# Mutating a minibinder against an Aurantimonas NlpC/P60 protein

A helical tryptophan, directly after a cysteine in the sequence, is the landmark of this site on the NLP/P60 protein from Aurantimonas sp. 22II-16-19i. The binder is a 75-residue minibinder with three helices. Every structure and outcome here comes from computation, and none from measurement.

Target sequence: MSAVTLPTSPRWTARYVGLRFRPHGRDRNGVDCWGLHRLVLADECSIAVPSYADAYVSHAEAAEIAAVLDSQRAAEPWLPVEPGRERMFDMAVFLDGTIAGHVATVVVPGEMLHVSAHHPARVEPYNTGEWQPRFLGFHRHRLLAALGGSR

Starting binder: GEEEEEEAFLPLPQLKILYRSLVRRIRRTKPEQSAEADAIEAEFERVANDPSLSPAEKARRYRKLIQKAVDILRQ

Co-folded model of the target and the binder:
């Protein structure tokens, strides 16, 4: 409703650099790759995305399974972005291992914020180095796209 | 065995992001395989919309489709 002012410089990354990796982590005491992207969108963009800490496996997870099924009936919020058109807060997606996926947050063209099992959250390039050959593409949250083409 | 083949597994909705990224990568880098990429994407959509499949069954089917897409990229 009110105009949301998104950061225009990468200084916000300082709030996340050094966060520890935790499998399924969703807060500042530990995050995995999805958890970090989710935290950034929530805290910097006022965009809530589902936690998805677990996909399911038991009756104890029934509410999370129902939320996942409901989200699958709703329109998917992630729009593909052609390489070269990415901007701050876009998701970068990588292949990690045999069939595992990895996600990161674009900071500026060429640089991403992410966390992995062996390294705490950090900013590093996606267009060179070890992650470049694993890169699959970018996605933009629909609400970021709705904020318009001036950015 | 000594294998470390247990993958870090994305939650079910993140599998959609992964497969769409894989399919788009195939179209971009292996355009002669675009029909197969289209078939993979169509199958993901069919599985996603199948009310008879539990989330666990959908995850297993998504894993197989992701492996197929990865195999294409690694040809």
């Amino acid at each position: 409703m009110s105009a949301v002012t998104l950061p225009t410089s990468p200084r916000w990354t300082a709030r996340y650099v050094g966060l520890r990796f935790r499998p399924h982590g969703r807060d500042r005491n530990g995050v995995d790759c999805w958890g970090l992207h989710r935290l950034v969108l929530a805290d910097e963009c006022s965009i809530a995305v589902p936690s998805y800490a677990d996909a399911y496996v038991s009756h104890a997870e029934a509410a999370e399974i129902a939320a996942v099924l409901d989200s699958q009936r709703a329109a998917e919020p992630w729009l593909p972005v052609e390489p070269g058109r990415e901007r701050m807060f876009d998701m970068a997606v990588f292949l990690d291992g045999t069939i595992a996926g990895h996600v990161a947050t674009v900071v500026v063209p060429g640089e991403m914020l992410h966390v992995s099992a062996h390294h705490p959250a950090r900013v590093e390039p996606y267009n060179t180095g070890e992650w470049q050959p694993r890169f699959l593409g970018f996605h933009r949250h629909r609400l970021l796209a709705a904020l318009g083409g001036s950015r | 065995g000594e294998e470390e083949e247990e993958e870090a597994f994305l939650p079910l909705p993140q599998l959609k992001i992964l497969y769409r990224s894989l399919v788009r990568r195939i179209r971009r880098t292996k355009p002669e395989q675009s029909a197969e990429a289209d078939a993979i994407e169509a199958e993901f959509e069919r599985v996603a919309n199948d009310p008879s499949l539990s989330p666990a069954e959908k995850a297993r089917r998504y894993r197989k489709l992701i492996q197929k897409a990865v195999d294409i990229l690694r040809q």

The landmark is target Trp34. Binder helix 1 lies against it and neighbouring strand residues, while helix 3 reaches the target loop from Leu95 to Gly101. All mutations are in the binder. Each variant is compared with the template, the best design so far, which is initially the starting binder.

## Gln14His

Q: Is the binder predicted to bind better or worse after Gln14His?

A: Neither, it should be similar. Gln14, in helix 1, rests against target Trp34, and histidine does the same. Both are medium-sized and polar, which may make them interchangeable here. The template stays.

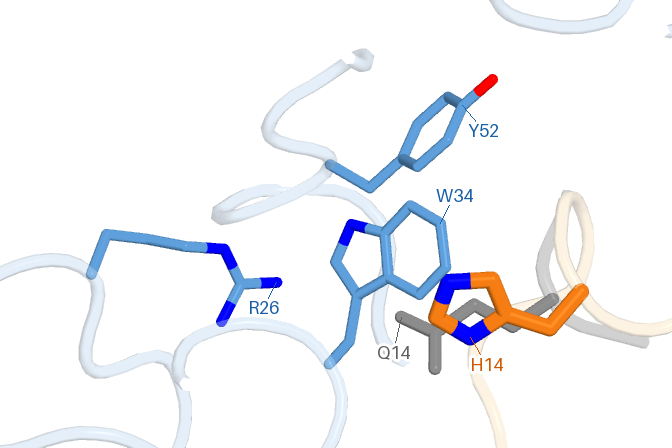
Gln14His near target Arg26, Trp34 and Tyr52, with the old side chain gray, the new one orange and target residues blue. Throughout, dashed lines are the polar contacts of just the one model drawn; a bond that most other predictions lack is treated as absent in the text.

## Pro55Asn and Val70Phe

Q: What do Pro55Asn and Val70Phe together do to predicted affinity?

A: They lower it sharply. In helix 3, Pro55 touches target Ile65 and Leu69, and Val70 touches target Leu95. The variant cannot be placed reliably. Added polarity at 55 or bulk at 70 could be responsible, but their effects cannot be separated. Neither is kept.

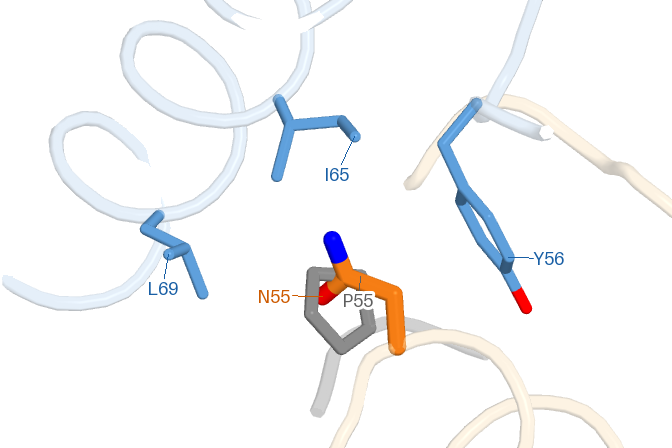
Pro55Asn, overlaid on the template's pose, near target Tyr56, Ile65 and Leu69.

## Leu22Arg

Q: Suppose Leu22Arg were present. Would the model make this a poorer binder?

A: Yes, a far poorer one. Leu22, in helix 1, meets target Leu136, and with arginine no dependable complex emerges. A charged group probably suits this greasy contact badly. Leucine stays.

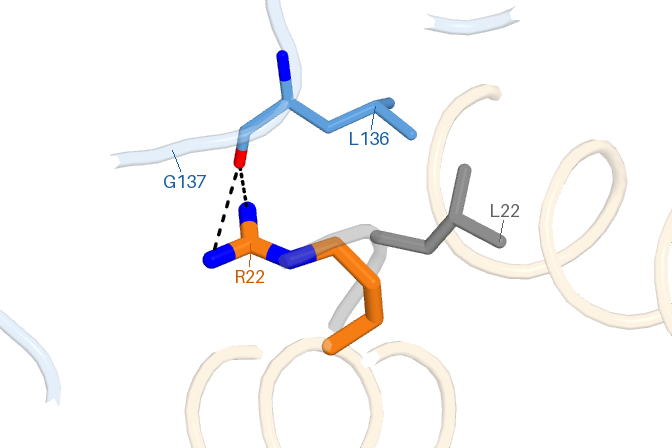
Leu22Arg near target Leu136 and Gly137.

## Arg24Pro

Q: If you tried Arg24Pro, what outcome for binding would you anticipate?

A: A predicted decline. Arg24 lies against target Pro80 and forms a salt bridge with target Glu82, whereas the variant's placement is uncertain. Proline removes the charge and probably distorts helix 1, since it lacks a backbone NH. Arginine stays.

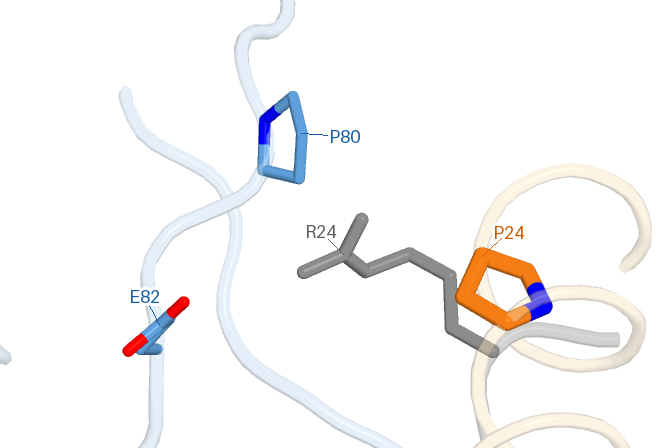
Arg24Pro near target Pro80 and Glu82.

## Leu18Trp

Q: How would you characterise the computed effect of Leu18Trp?

A: Unfavourable: binding is expected to suffer. Leu18, in helix 1, sits against target Gly101, and the tryptophan variant finds no convincing fit. Glycine lets a neighbour approach the backbone closely, perhaps leaving too little room for an indole ring. The template is unchanged.

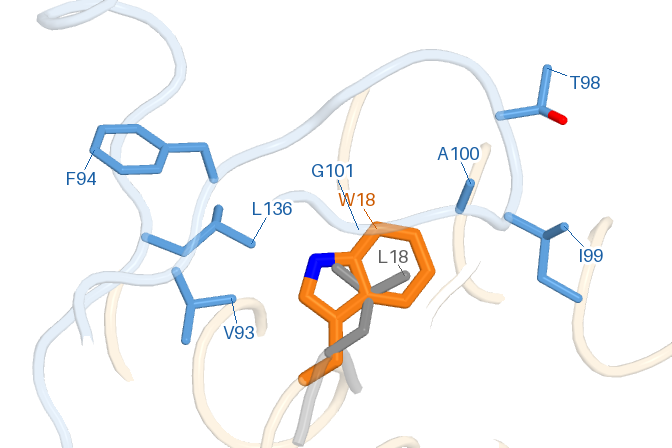
Leu18Trp near target Val93, Ile99, Ala100, Gly101 and Leu136.

## Leu22Ala and Glu57Arg

Q: Suppose someone swapped in Leu22Ala and Glu57Arg. Would that be a predicted upgrade?

A: No, a downgrade. Alanine only grazes target Leu136, and position 57, in helix 3, has no stable target contact either way. The binder shifts: its Ser21 gains a hydrogen bond to target His139, but its Leu12 leaves target Val68, and its Ile66 and Gln67 leave target Ile99. Lost packing at 22 is plausible as a cause, though the charge reversal may contribute. Both mutations are dropped.

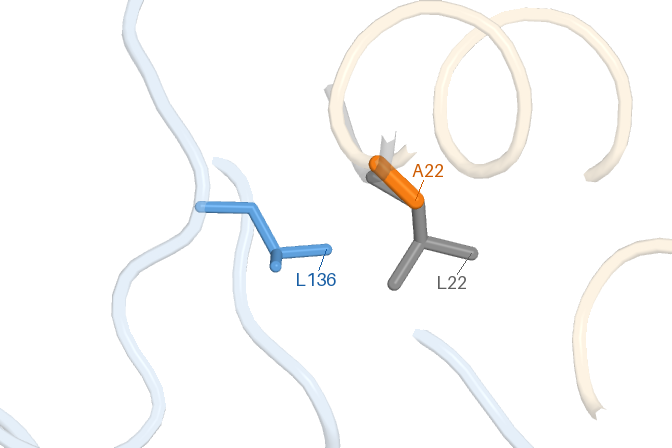
Leu22Ala near target Leu136.

## Ile66Trp

Q: Should the binder bind better or worse after Ile66Trp?

A: Much worse, the model predicts. Ile66, in helix 3, contacts target Ile99, while the variant has no trustworthy pose. A broad, rigid ring may be hard to accommodate beside this loop. The mutation is discarded.

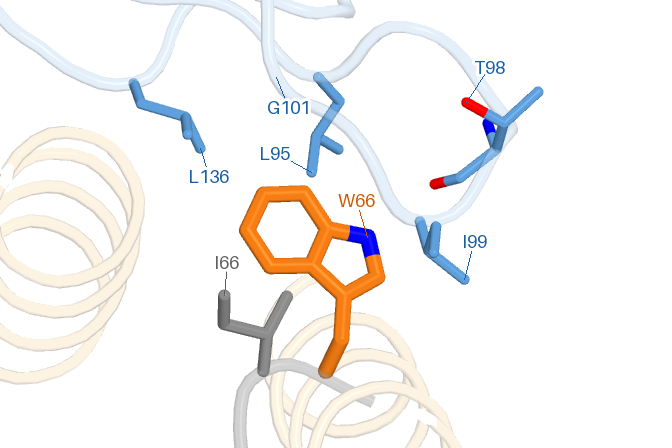
Ile66Trp near target Leu95, Thr98 and Ile99.

## Ile17Phe

Q: What does Ile17Phe do to computed affinity?

A: It lowers it greatly. Ile17, in helix 1, nestles among target Trp34, Trp78, Met91 and Val93. With phenylalanine, the binding arrangement becomes uncertain. Both residues are hydrophobic, so the likely problem is shape in a snug pocket. Isoleucine stays.

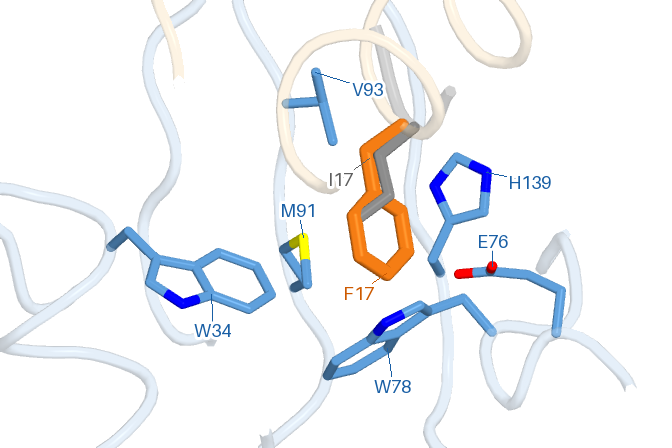
Ile17Phe, overlaid on the template's pose, among target Trp34, Trp78, Met91 and Val93.

## Glu7Asp

Q: With Glu7Asp present, would this be a poorer binder in the model?

A: No, about as good as before. Glu7, in the loop before helix 1, touches target Ile99, while the shorter aspartate makes no lasting contact. The pose shifts and binder Leu12 leaves target Val68, suggesting that neither contact matters much. The template stays.

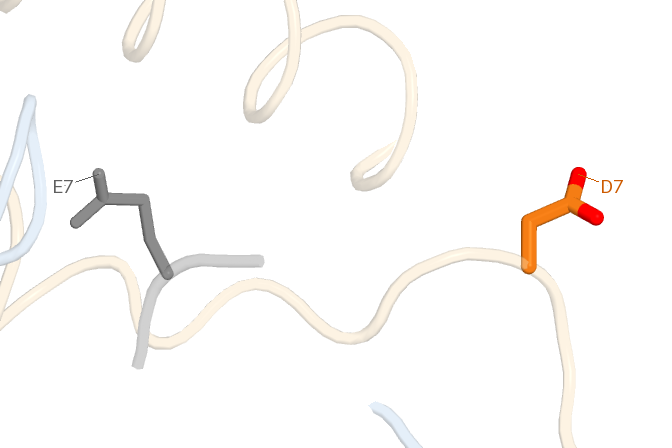
Glu7Asp, with the old binder overlaid on the new pose and no target residue close enough to draw.

## Pro13Met

Q: What outcome would you anticipate from Pro13Met?

A: A predicted improvement. Pro13, early in helix 1, contacts target Tyr52 and Val68. Methionine keeps Tyr52 and trades Val68 for Trp78, its flexible, nonpolar chain plausibly fitting these aromatics well.

The binder also shifts, which may contribute. Its Arg25 gains a hydrogen bond to the target Phe135 backbone, and its Asn49 gains one to target Arg73. Binder Leu10 moves from target Gly101 to Ala100, and binder Leu12 leaves target Val68. This variant becomes the template.

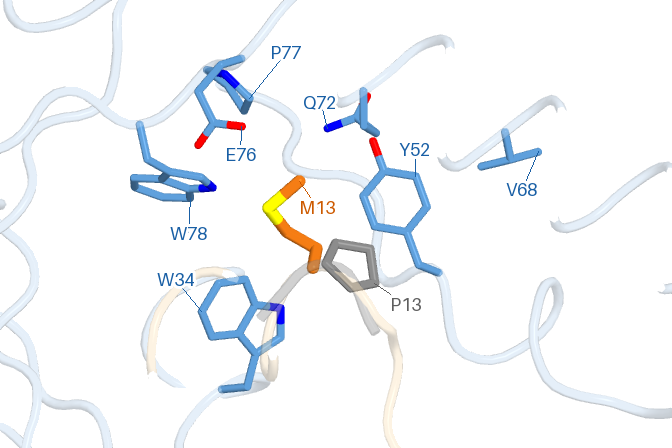
Pro13Met near target Tyr52, Val68 and Trp78.

## Leu18Glu

Q: How would you characterise the predicted effect of Leu18Glu?

A: Strongly unfavourable. Leu18 now lies along target Ile99, Ala100 and Gly101, and the glutamate variant cannot be positioned with confidence. Burying a carboxylate against this uncharged stretch is probably costly. Leucine stays.

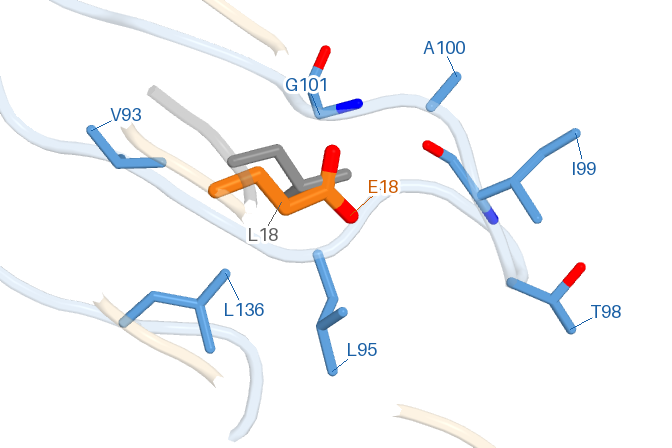
Leu18Glu near target Ile99, Ala100 and Gly101.

## Ala8Ile

Q: Would swapping in Ala8Ile be an upgrade for predicted binding?

A: No, more of a wash. Neither residue at this loop position holds a contact with the target, so the extra hydrophobic surface seems to go unused. Binder Met13 picks up target Pro50 without evident benefit. The template stays.

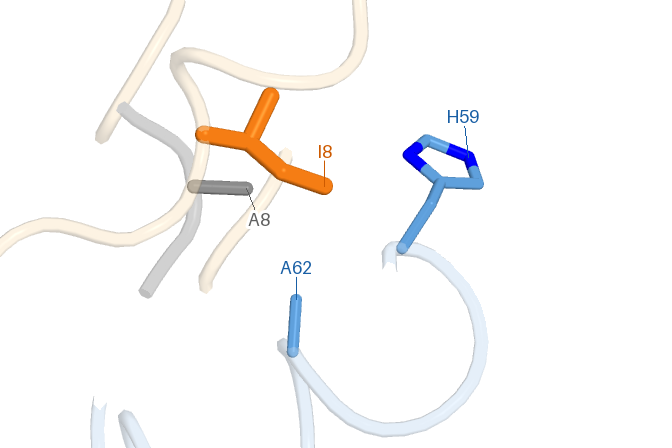
Ala8Ile near target His59 and Ala62, with the old binder overlaid on the new pose.

## Leu18Ile

Q: Is binding expected to be better or worse after Leu18Ile?

A: Worse, according to the prediction. Isoleucine keeps target Ala100 and Gly101 but exchanges Ile99 for Trp34, while binder Pro55 gains target Ala66. Since even an isomer falls short, this position seems to depend on leucine's shape as well as its hydrophobicity. Leucine is retained.

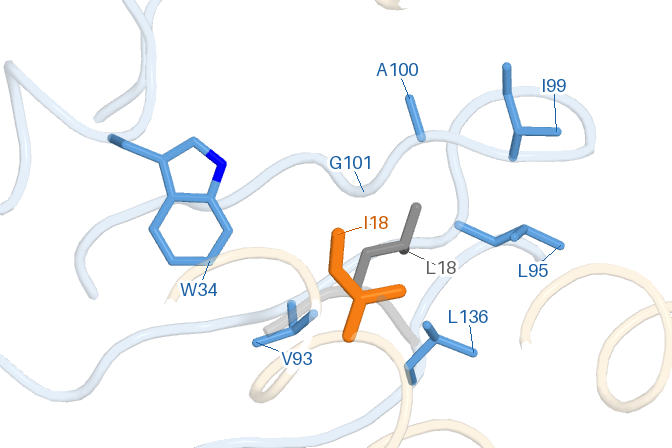
Leu18Ile near target Trp34, Ile99, Ala100 and Gly101.

## Met13Gln

Q: What does Met13Gln do to modelled affinity?

A: It lowers it steeply. Methionine presses against target Tyr52 and Trp78, whereas glutamine merely brushes Glu76 and Trp78. The binder moves, losing the hydrogen bonds from its Arg25 to target Phe135 and its Asn49 to target Arg73. Glutamine has similar length, so its polarity is the likely drawback. Methionine stays.

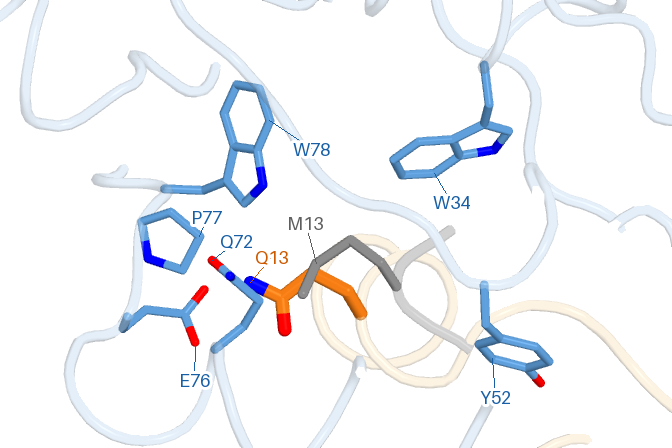
Met13Gln near target Tyr52, Glu76 and Trp78.

## Met13Phe

Q: Suppose Met13Phe were present. Would the binder be predicted to be poorer?

A: Yes, poorer. Phenylalanine keeps target Tyr52 but contacts Trp34 in place of Trp78, and binder Leu10 loses target Ala100. A stiff ring apparently cannot follow methionine's path to Trp78. The template is unchanged.

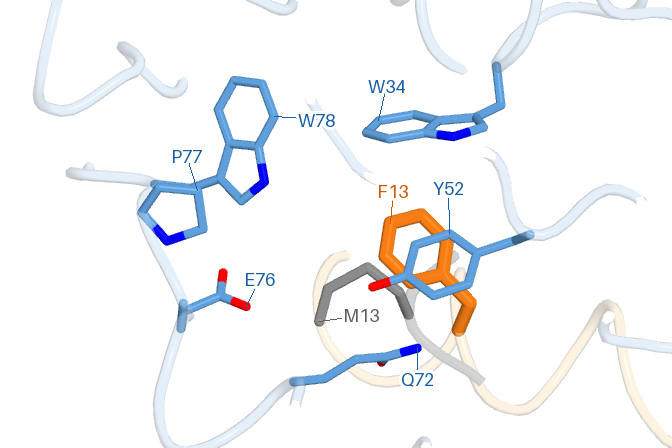
Met13Phe near target Trp34, Tyr52 and Trp78.

## Arg25Lys

Q: If you tried Arg25Lys, what would you anticipate for binding?

A: An improvement, as computed. At this helix 1 position, both residues hydrogen bond to the target Phe135 backbone and lie against target Leu136. The unchanged contacts do not explain the gain. Lys25 joins the template.

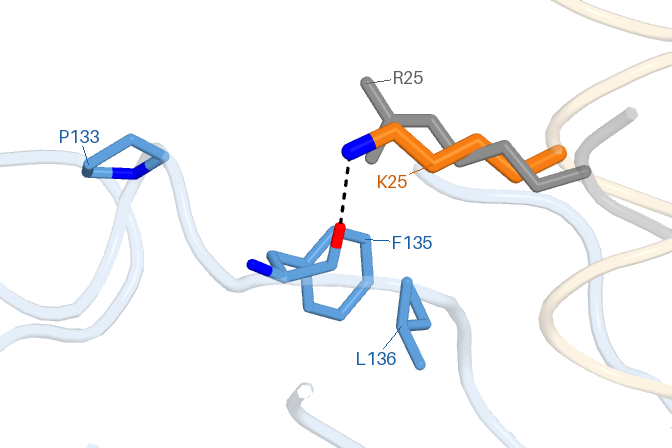
Arg25Lys near target Pro133, Phe135 and Leu136.

## Ile66Arg

Q: How would you characterise the modelled effect of Ile66Arg?

A: Favourable: binding is predicted to improve. Where isoleucine touches target Ile99, arginine runs along target Leu95 and hydrogen bonds to the backbone of Gly97 and Thr98. Binder Tyr62 takes up contact with Ile99, while binder Ile17 loses target Met91. Unlike tryptophan, arginine is slender and flexible, which probably lets its tip reach the loop's carbonyls. Arg66 is carried forward.

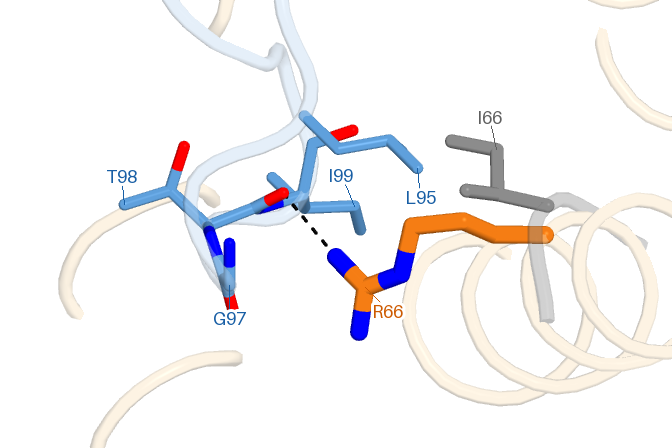
Ile66Arg near target Leu95, Gly97, Thr98 and Ile99, with the old binder overlaid on the new pose.

## Glu3Gln and Leu12Tyr

Q: Suppose someone swapped in Glu3Gln and Leu12Tyr. Would the model call that an upgrade?

A: Yes, an upgrade. Loop position 3 has no persistent target contact before or after. Leu12, in helix 1, has none in this template either, but tyrosine lies against target Leu69, Gln72 and Arg73 and hydrogen bonds to Arg73.

The binder's Met13 backbone also gains a hydrogen bond to target Gln72, its Lys16 meets target Glu76, and its Ile17 exchanges target His139 for Met91. Tyrosine's ring and hydroxyl would suit this partly polar surface, but no variant isolates its contribution. Both mutations enter the template.

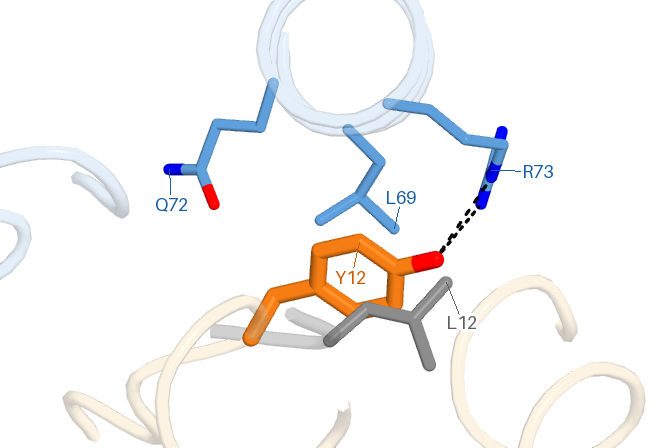
Leu12Tyr near target Leu69, Gln72 and Arg73.

## Glu7Tyr

Q: Would the binder be expected to bind better or worse after Glu7Tyr?

A: Far worse, by prediction. Glu7 now touches target Ser58, and the tyrosine variant has no reliable placement. Aspartate was tolerated on an earlier template, so added bulk or lost negative charge may matter, though this small contact does not explain so large a drop. Glutamate stays.

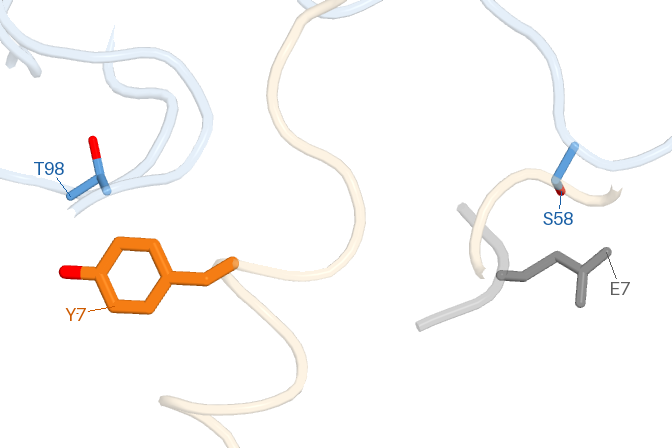
Glu7Tyr, overlaid on the template's pose, near target Ser58 and Thr98.

## The resulting design

The best design carries Glu3Gln, Leu12Tyr, Pro13Met, Arg25Lys and Ile66Arg. It is predicted to bind far better than the starting binder, and its interface is modelled with confidence.

Final binder: GEQEEEEAFLPYMQLKILYRSLVRKIRRTKPEQSAEADAIEAEFERVANDPSLSPAEKARRYRKLRQKAVDILRQ

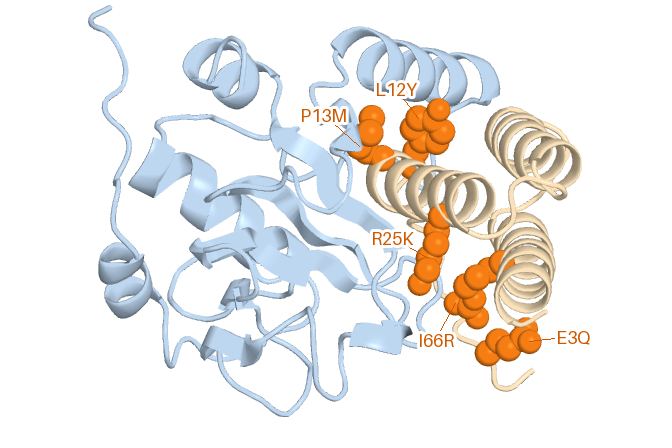
The final complex, with the target pale blue, the binder pale orange and side chains that differ from the start as orange spheres.

## What this target wants

The predictions favour a closely fitted hydrophobic face on binder helix 1. Ile17 fills the pocket of target Trp34, Trp78, Met91 and Val93, and Leu18 lies against target Ala100 and Gly101. Flexible Met13 spans target Tyr52 and Trp78, while Leu22 covers target Leu136.

Around that core, they favour side chains that combine packing with polar bonds: binder Arg24 at target Glu82, Lys25 at the target Phe135 backbone, and Arg66 at the backbone of target Gly97 and Thr98. Binder Tyr12 at target Arg73 fits this pattern, although it is tested only alongside Gln3.

They disfavour the aromatic rings tried at binder positions 7, 13, 17, 18 and 66, charge at 18 or 22, glutamine at 13 and proline at 24. Even exchanging leucine for isoleucine at 18 lowers predicted binding, so the core appears to need the right shape as well as hydrophobicity.